# Tuning an antibody Fv against an HMA domain-containing protein

The starting design is an antibody Fv that sits across the strands of an HMA domain-containing protein from Alicyclobacillaceae, reaching a helix and loops alongside.

Target sequence: MSIANILIRKAAADEVRSVSTALNALSGVERAVVDLSTNRISVEFEDDVVNLNQLRKTVQAHGIDVLSEWKEPF

Starting design: VH: EVQLVQSGAEVKKPGASVKVSCKASGYTFTSGAFHWVRQAPGQGLEWIGGINPKKGAAKYRQKFQGRVTMTADTSTSTVYMELSSLRSEDTAVYYCARDIKLPAGKKRRRQIAVWGQGTLVTVSS VL: DVQVTQSPSSLSASVGDRVTITCRSSQSIYYYNLEKSISWYLHKPGKAPQLLIYETSNLASGVPDRFSGSGSGTDFTLTISSLQPEDFATYYCMQSLLLIYTFGQGTKVEIK

Computed backbone of the complex, before any changes:
Amino acid sequence: MSIANILIRKAAADEVRSVSTALNALSGVERAVVDLSTNRISVEFEDDVVNLNQLRKTVQAHGIDVLSEWKEPF
Amino acid sequence: EVQLVQSGAEVKKPGASVKVSCKASGYTFTSGAFHWVRQAPGQGLEWIGGINPKKGAAKYRQKFQGRVTMTADTSTSTVYMELSSLRSEDTAVYYCARDIKLPAGKKRRRQIAVWGQGTLVTVSS
Amino acid sequence: DVQVTQSPSSLSASVGDRVTITCRSSQSIYYYNLEKSISWYLHKPGKAPQLLIYETSNLASGVPDRFSGSGSGTDFTLTISSLQPEDFATYYCMQSLLLIYTFGQGTKVEIK
């Protein structure tokens, strides 16, 4: 189980709803959380099922600009 | 049946270390994280940290960082917590617990659902 | 970092009473999806803690239906609809977020 962080541009509530639903539906994603105060999506995921690139692409597919992304070091 | 069986009670002096074991059965050992939670006398439950037994990777509450080490031994289906530089306020019952995937709408979610019997650690001068 | 506050710290009630315990997270949980971070545990002296409710409102297996959970935003509630003698215990809410687990301080329920 790993944590990914995806920093995004400021997004509207309907964009956040859409991307949260999509991320939480992915195989290997345990939980996706959006912190609107920092414009950060944090994802608990299984590395052997889904990877950071797939998470980023899912966010981008919902029309949200990704500014940066990284995995926590554990 | 999913079970966690912990090692027996310990009495330690301040400055010593303690290592508590937790043997798991009845569920695939690598299928979920293990957690350590303690309760000091008159206090509530306090999460110490957790370990992913597949990777051997652990995450600790900041207050315990530097004093706690969690390890997993897949060959014996056992997890360990070692707490060093013991103080009297470390006197507590220490529980191991583990994640089980439980139904949550259309998905299954990891929840801390199975607990060991607890291990009393007493730190006295 | 303490992120979770329970109320009350203790209460006394009679068998048959409706009991409500609240849990407030100091952290705004802004995930729009149905992911819920709140679980409730029962703990009796000399026993291991027992999961009662997970993800705010799901009853764990074997838990009587007099227990229910609800909540949204930062405010969450455990309700016991008709208190039974076996329900005297300390109750904890717990928030799990980003692999960090935080218990509330607990609510001791005493039967009159």

Binder residues carry VH or VL, unprefixed residues belong to the target, and numbering is sequential along each chain. Basic VH side chains form salt bridges with Glu30, Glu46, Asp47, Asp48 and Glu72. CDR-L1 meets the helix, while the CDR-L3 leucines cover Met1, Ile3, Val33 and Phe74.

All structures and binding effects here are computed predictions, not measurements. Each design is built from and compared with the template, the best design so far.

## Design 1

The substitutions are VL Ser96 to Ala and VL Leu99 to Phe. The serine hydrogen-bonds to Arg31 through backbone and side chain; the leucine touches Met1, Ile3 and Phe74. If I had to sum up the prediction in a word, it'd be neutral, so the template stays.

Alanine keeps only the backbone bond, and phenylalanine covers the same residues as leucine. The hydroxyl may be dispensable, or the two effects may cancel.

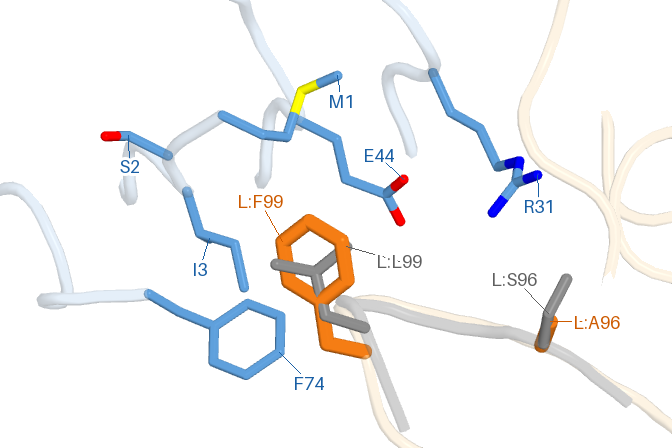
VL Leu99 to Phe and VL Ser96 to Ala near Ile3, Arg31 and Phe74, with old side chains gray, new ones orange and target residues blue. Only one of the repeated predictions is pictured each time, with dashes for its possible hydrogen bonds; the discussion ignores those that don't recur across predictions.

## Design 2

VH Arg110 to Pro comes with VL Asn33 to Asp. The arginine bridges to Glu30 and Glu46 and touches Met1; the asparagine rests against Asn24. For this variant, the predicted strength of binding shrinks.

Neither new residue holds a contact, and VH Arg109 loses its bond to Glu30. Proline may distort CDR-H3, though the aspartate could also contribute.

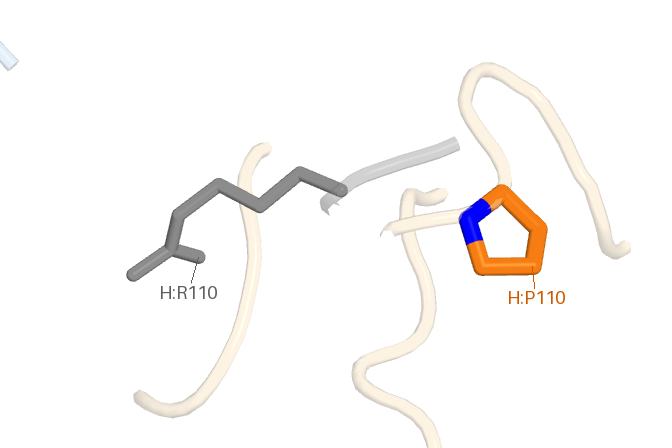
VH Arg110 to Pro, with the old binder overlaid on the new pose and no target residue near enough to draw.

## Design 3

Here the pair is VL Asn33 to Leu and VL Leu99 to Asp. The old residues touch Asn24 and the Met1, Ile3 and Phe74 patch, respectively. This variant is predicted to bind less avidly than the template.

VL Leu33 shifts to Val33, while VL Asp99 keeps only Ile3 and lies near Glu44. A carboxylate probably fits poorly on a greasy patch beside another negative charge.

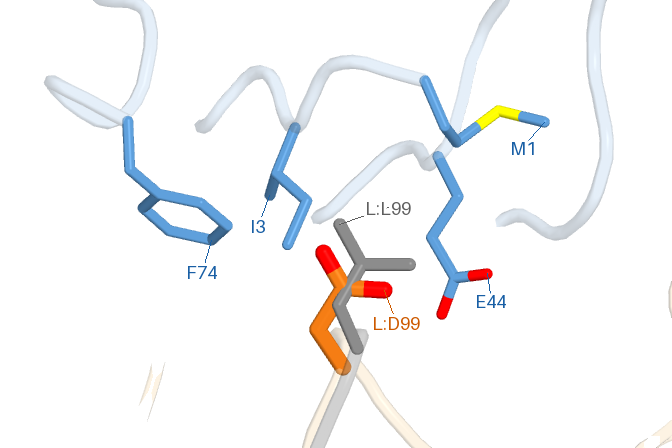
VL Leu99 to Asp beside Met1, Ile3, Glu44 and Phe74.

## Design 4

VH Arg108 to Leu changes a residue with no lasting contact, and VH Arg110 to Lys changes the partner of Met1, Glu30 and Glu46. Model output: essentially unaltered binding, leaving the template in place.

VH Leu108 remains unengaged. VH Lys110 keeps Met1 and the Glu46 salt bridge but releases Glu30, suggesting that this position can spare some of arginine's interactions.

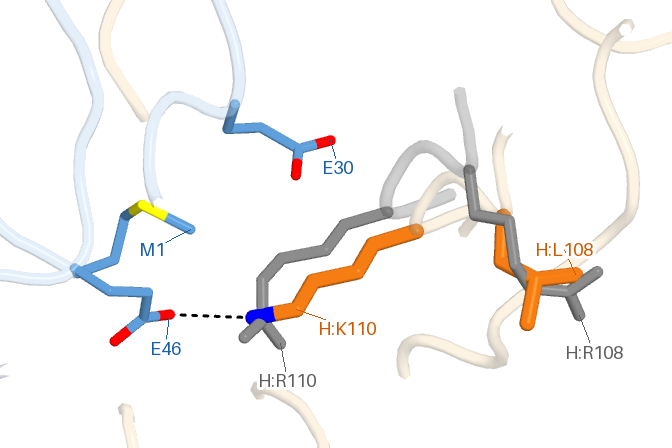
VH Arg110 to Lys and VH Arg108 to Leu, with Met1, Glu30 and Glu46.

## Design 5

VH Asn52 to Asp joins VL Leu98 to Ile. The asparagine grazes Met1; the leucine touches Ile3 and Ser42, and its backbone bonds to Glu44. Computed for this pair: about the same binding, so neither is kept.

VH Asp52 bonds to the Met1 backbone and touches Phe74, and VL Ile98 spreads to Arg31 and Val33. Backbone bonds from CDR-L3 to Glu44 and Arg31 disappear, perhaps offsetting those gains.

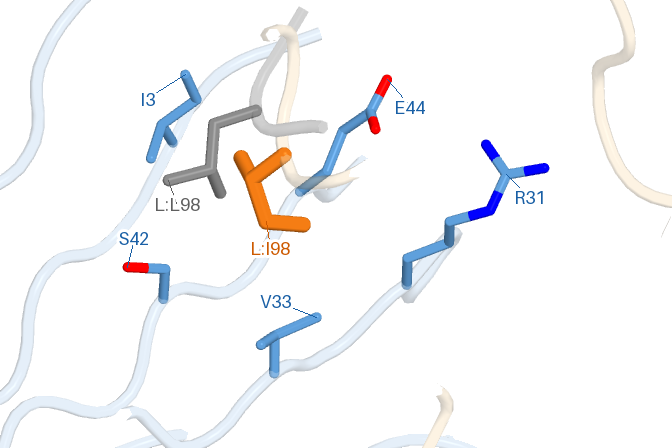
VL Leu98 to Ile among Ile3, Arg31, Val33, Ser42 and Glu44.

## Design 6

Next come VH Lys59 to Arg and VH Arg110 to Gln. The lysine pairs with Glu72 and touches Phe74; the old arginine pairs with Glu30 and Glu46. A quick pass on the prediction: seems binding-neutral, and the template stands.

Those salt bridges all vanish, although VH Gln110 still touches Glu30 and bonds to it through its backbone. They may contribute little, as is common when water competes for charged groups.

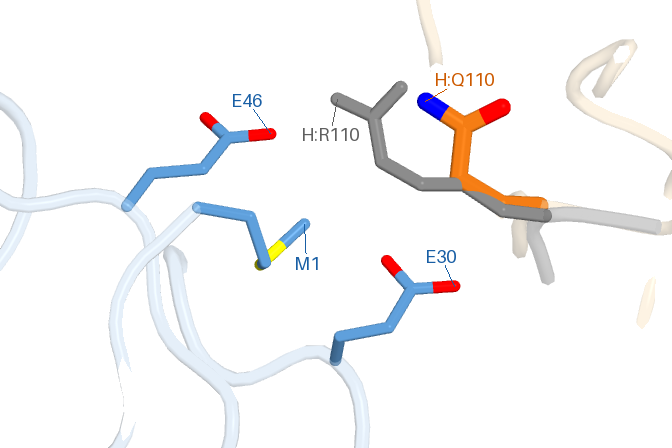
VH Arg110 to Gln with Met1, Glu30 and Glu46.

## Design 7

VL Tyr31 to Lys accompanies VL Glu35 to Asn. The tyrosine only brushes Val34, and the glutamate has no stable partner. In a word, the predicted effect is neutral, and the template is unchanged.

VL Lys31 touches Val33 and forms a salt bridge with Asp35, while VL Asn35 stays free. The contacts do not explain why these additions bring no gain.

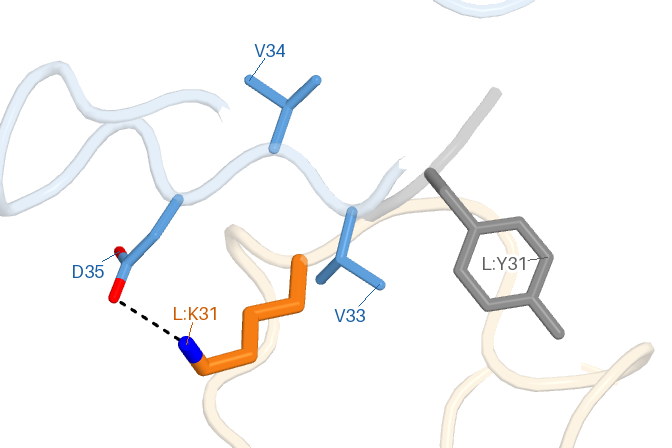
VL Tyr31 to Lys near Val33, Val34 and Asp35, with the old binder overlaid on the new pose.

## Design 8

This design combines VL Ser37 to Ile with VL Leu99 to Phe. The serine has no settled contact; the leucine covers Met1, Ile3 and Phe74. The predicted strength of binding grows, and this becomes the template.

VL Ile37 now lies against Arg31, and VL Phe99 against Met1 and Phe74. The phenylalanine also appears in the neutral design 1, so the new packing at Arg31 may make the difference, but neither substitution is tested alone.

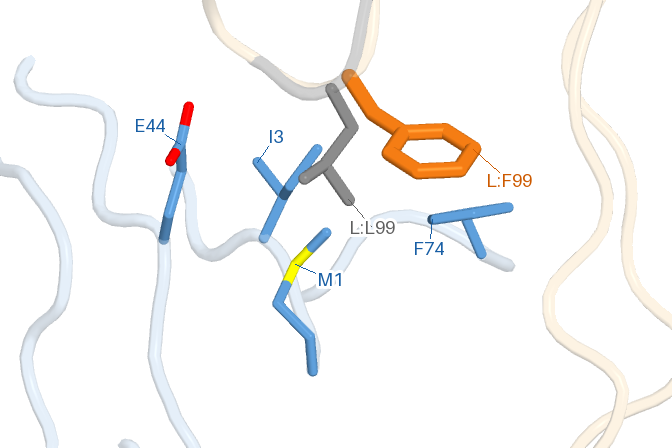
VL Leu99 to Phe beside Met1, Ile3, Glu44 and Phe74.

## Design 9

VH Ile51 to Asp is paired with VL Ser96 to Glu. The isoleucine skims Phe74, and the serine's backbone bonds to Arg31. This variant is expected to bind less avidly than the template.

VL Glu96 trades that bond for a salt bridge with Arg31 but approaches Glu44, where repulsion may outweigh the gain. VH Asp51 still skims Phe74, and its charge could unsettle CDR-H2.

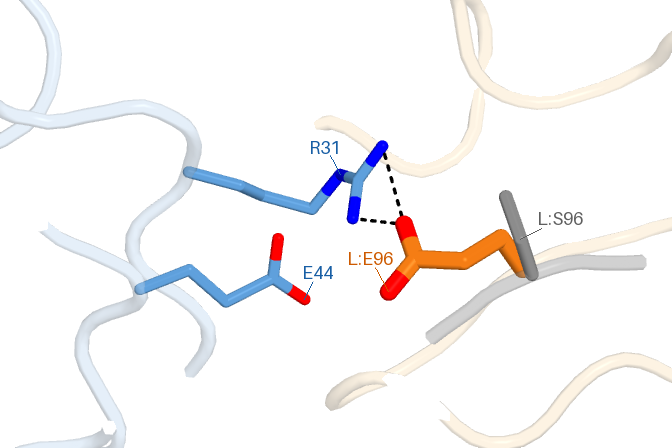
VL Ser96 to Glu with Arg31 and Glu44.

## Design 10

The substitutions are VH Lys55 to Tyr and VH Arg109 to Lys. The old lysine engages Ser2, Asp47 and Phe74; the arginine bonds to the Glu30 backbone, close to the positive Arg31. Model output: improved binding, and both enter the template.

VH Tyr55 hydrogen-bonds to Asp47 and rests on Pro73. VH Lys109 keeps the Glu30 bond without crowding Arg31. Ring packing, reduced repulsion or both could be responsible.

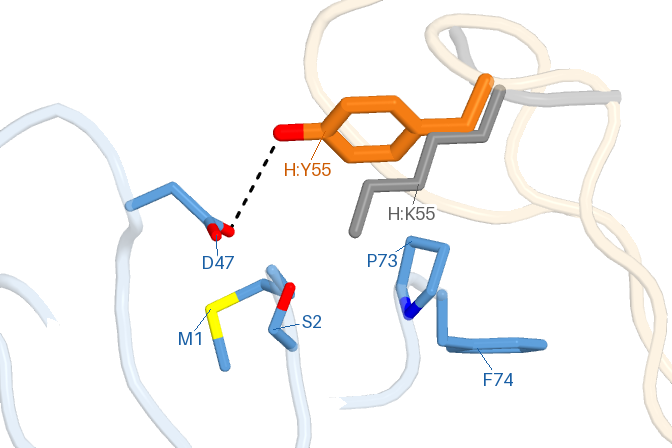
VH Lys55 to Tyr near Ser2, Asp47, Pro73 and Phe74.

## Design 11

VH Lys107 to Leu comes with VL Ser96 to Glu. The lysine hydrogen-bonds to the backbone of Asn24, Leu26 and Val29; the serine's backbone holds Arg31. Computed for this pair: much weaker binding.

VH Leu107 merely touches Glu30, and VL Glu96 again pairs with Arg31 near Glu44. Leucine has no side-chain donor for backbone carbonyls, which plausibly explains a steeper fall than in design 9.

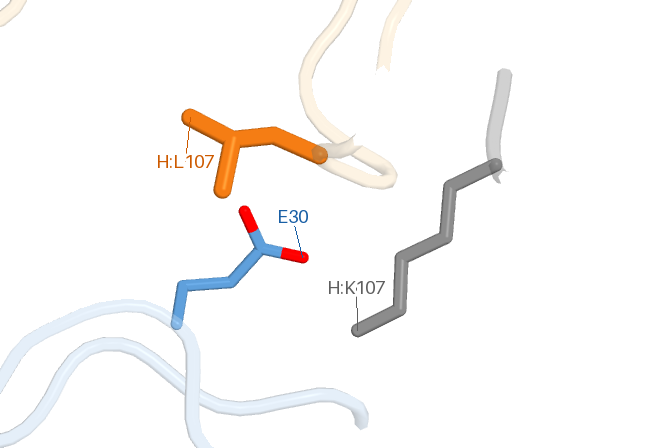
VH Lys107 to Leu near Glu30, with the old binder overlaid on the new pose.

## Design 12

Here VH Lys101 to Arg joins VL Glu35 to Ser. The lysine forms a salt bridge with Glu46, while the glutamate is unengaged. A quick pass on the prediction: seems to help binding, so this becomes the template.

VH Arg101 reaches both Glu30 and Glu46, and VL Ser35 finds no partner. The broad guanidinium group probably suits these acids, though removing a negative charge opposite an acidic target may also help.

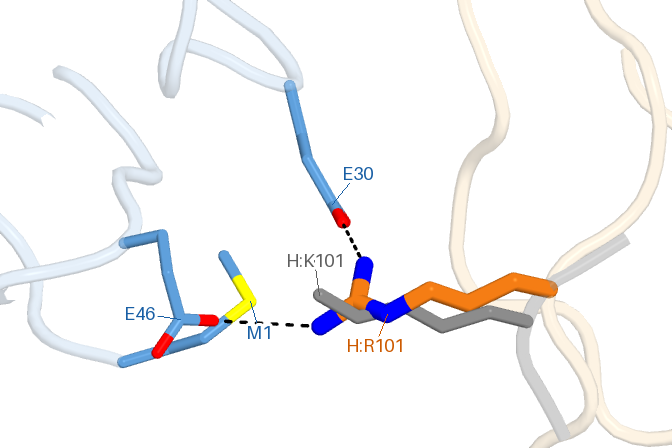
VH Lys101 to Arg with Met1, Glu30 and Glu46.

## Design 13

VH Lys107 to Met and VH Lys109 to Tyr both alter CDR-H3. The first lysine bonds to the backbone of Asn24, Leu26 and Val29, the second to that of Glu30. If I had to sum up the prediction, it'd be much worse.

VH Met107 only grazes Val29, and VH Tyr109 touches Glu30 without the hydrogen bond. Methionine is about as long as lysine, so the missing ammonium groups seem to matter more than reach.

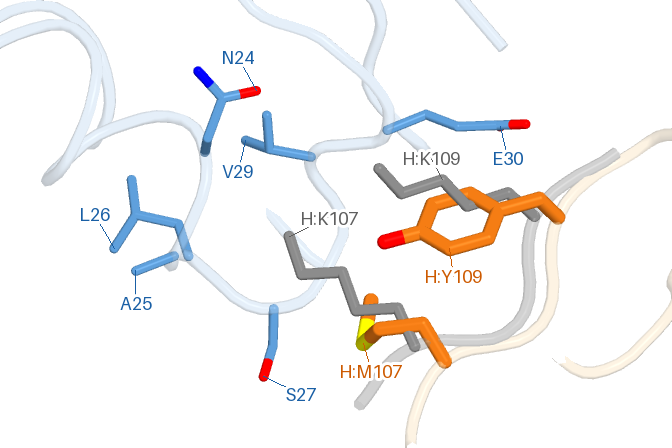
VH Lys107 to Met and VH Lys109 to Tyr near Asn24, Leu26, Val29 and Glu30.

## Design 14

VL Lys36 to Ser accompanies VL Leu97 to Phe. The lysine's backbone bonds to Arg31, and the leucine sits on Val33. The predicted strength of binding shrinks sharply.

Both contacts survive, and VL Ser36 adds a side-chain bond to Arg31. However, VL Asn33 loses its bond to Ser20, and VL Ser96 its bond to Arg31. The larger ring may displace neighboring loops, but the contacts hardly explain so large a drop.

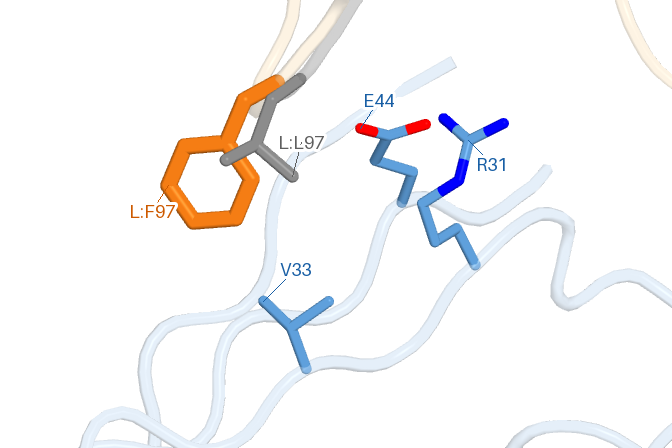
VL Leu97 to Phe beside Arg31, Val33 and Glu44.

## Design 15

The pair is VH Lys107 to Tyr and VL Asn33 to Lys. The old lysine holds the backbone around Leu26; the asparagine now bonds to Ser20 and the Ala32 backbone. This variant is predicted to bind less avidly than the template.

VH Tyr107 bonds only to the Ala25 backbone, and VL Lys33 has no stable contact. Neither apparently reproduces the hydrogen-bond geometry it replaces.

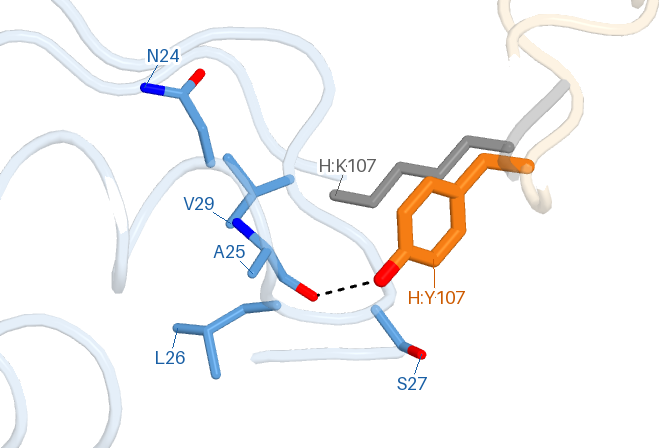
VH Lys107 to Tyr near Asn24, Ala25, Leu26 and Val29.

## Design 16

VH Lys109 to Arg comes with VL Phe99 to Pro. The lysine holds Glu30, and the ring now covers Met1, Ser2, Ile3, Glu44 and Phe74. Model output: severely impaired binding.

VH Arg109 preserves the Glu30 contacts, but VL Pro99 scarcely reaches Ile3, and VL Ile37 leaves Arg31. Earlier templates accommodate this arginine, so the uncovered patch and a constrained CDR-L3 are the likelier causes.

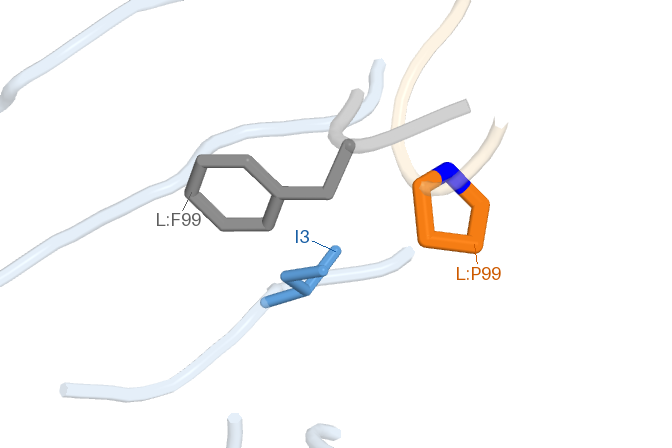
VL Phe99 to Pro near Ile3, with the old binder overlaid on the new pose.

## Design 17

VH Arg110 to Phe joins VL Tyr32 to Ala. The arginine engages Met1 and Glu30; the tyrosine lies on Val16, Arg17 and Ser20, and its backbone pairs with that of Val34. Computed for this design: weaker binding.

VH Phe110 offers only a backbone bond to Glu30. VL Ala32 disengages, and VL Tyr30 loses Leu36 and Ser37, suggesting that the missing tyrosine ring helps seat CDR-L1.

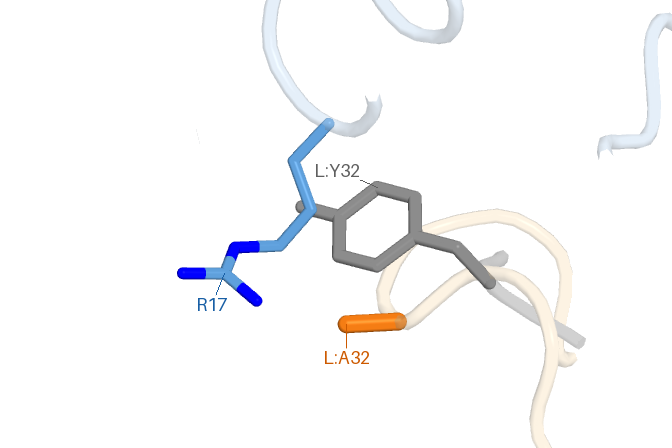
VL Tyr32 to Ala near Arg17, with the old binder overlaid on the new pose.

## Design 18

VL Leu97 to Asp and VL Phe99 to Val change the residues covering Val33 and the patch around Ile3, respectively. A quick pass on the prediction: seems to hurt binding badly.

VL Asp97 loses Val33, and VL Val99 reaches only Ile3. A charged side chain and a small one probably leave too much nonpolar surface uncovered.

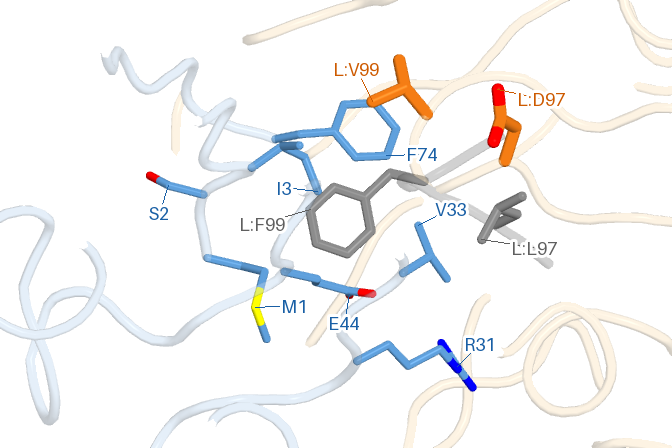
VL Phe99 to Val and VL Leu97 to Asp, with Met1, Ile3, Val33 and Phe74.

## What this target wants

The best overall is design 12, predicted to bind far better than the start, with a confidently modelled interface. It carries VH Lys55 to Tyr, VH Lys101 to Arg, VH Arg109 to Lys, VL Glu35 to Ser, VL Ser37 to Ile and VL Leu99 to Phe.

Final design: VH: EVQLVQSGAEVKKPGASVKVSCKASGYTFTSGAFHWVRQAPGQGLEWIGGINPKYGAAKYRQKFQGRVTMTADTSTSTVYMELSSLRSEDTAVYYCARDIRLPAGKKRKRQIAVWGQGTLVTVSS VL: DVQVTQSPSSLSASVGDRVTITCRSSQSIYYYNLSKIISWYLHKPGKAPQLLIYETSNLASGVPDRFSGSGSGTDFTLTISSLQPEDFATYYCMQSLLFIYTFGQGTKVEIK

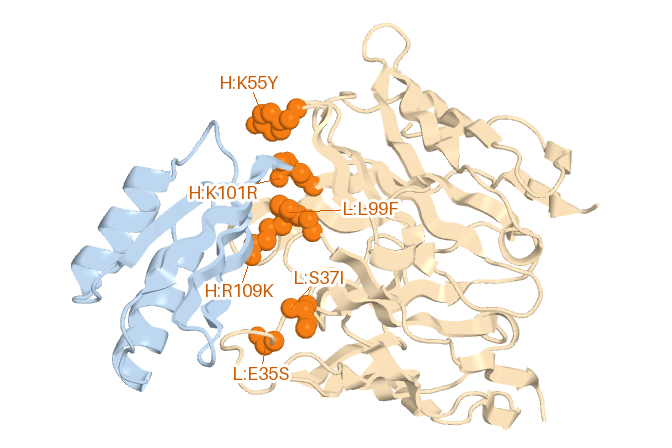
The final complex, with the target pale blue, the binder pale orange and side chains that differ from the start as orange spheres.

Because substitutions come in pairs, preferences at single positions remain inferences. In VH, the predictions favor positive hydrogen-bond donors: VH Lys107 on the backbone of Asn24, Leu26 and Val29, VH Lys109 on the Glu30 backbone, and VH Arg101 between Glu30 and Glu46. VH Tyr55 accompanies a gain, while VH position 110 tolerates other long polar residues.

In VL, they favor fitted nonpolar contacts: VL Phe99 over Met1, Ile3 and Phe74, VL Leu97 on Val33, VL Ile37 against Arg31 and VL Tyr32 on the helix, with VL Asn33 supplying hydrogen bonds alongside.

They disfavor replacing VH Lys107 or VL Asn33, putting acids at VL positions 96, 97 or 99, enlarging VL Leu97, placing small residues at VL positions 32 or 99, and introducing proline at VH position 110 or VL position 99.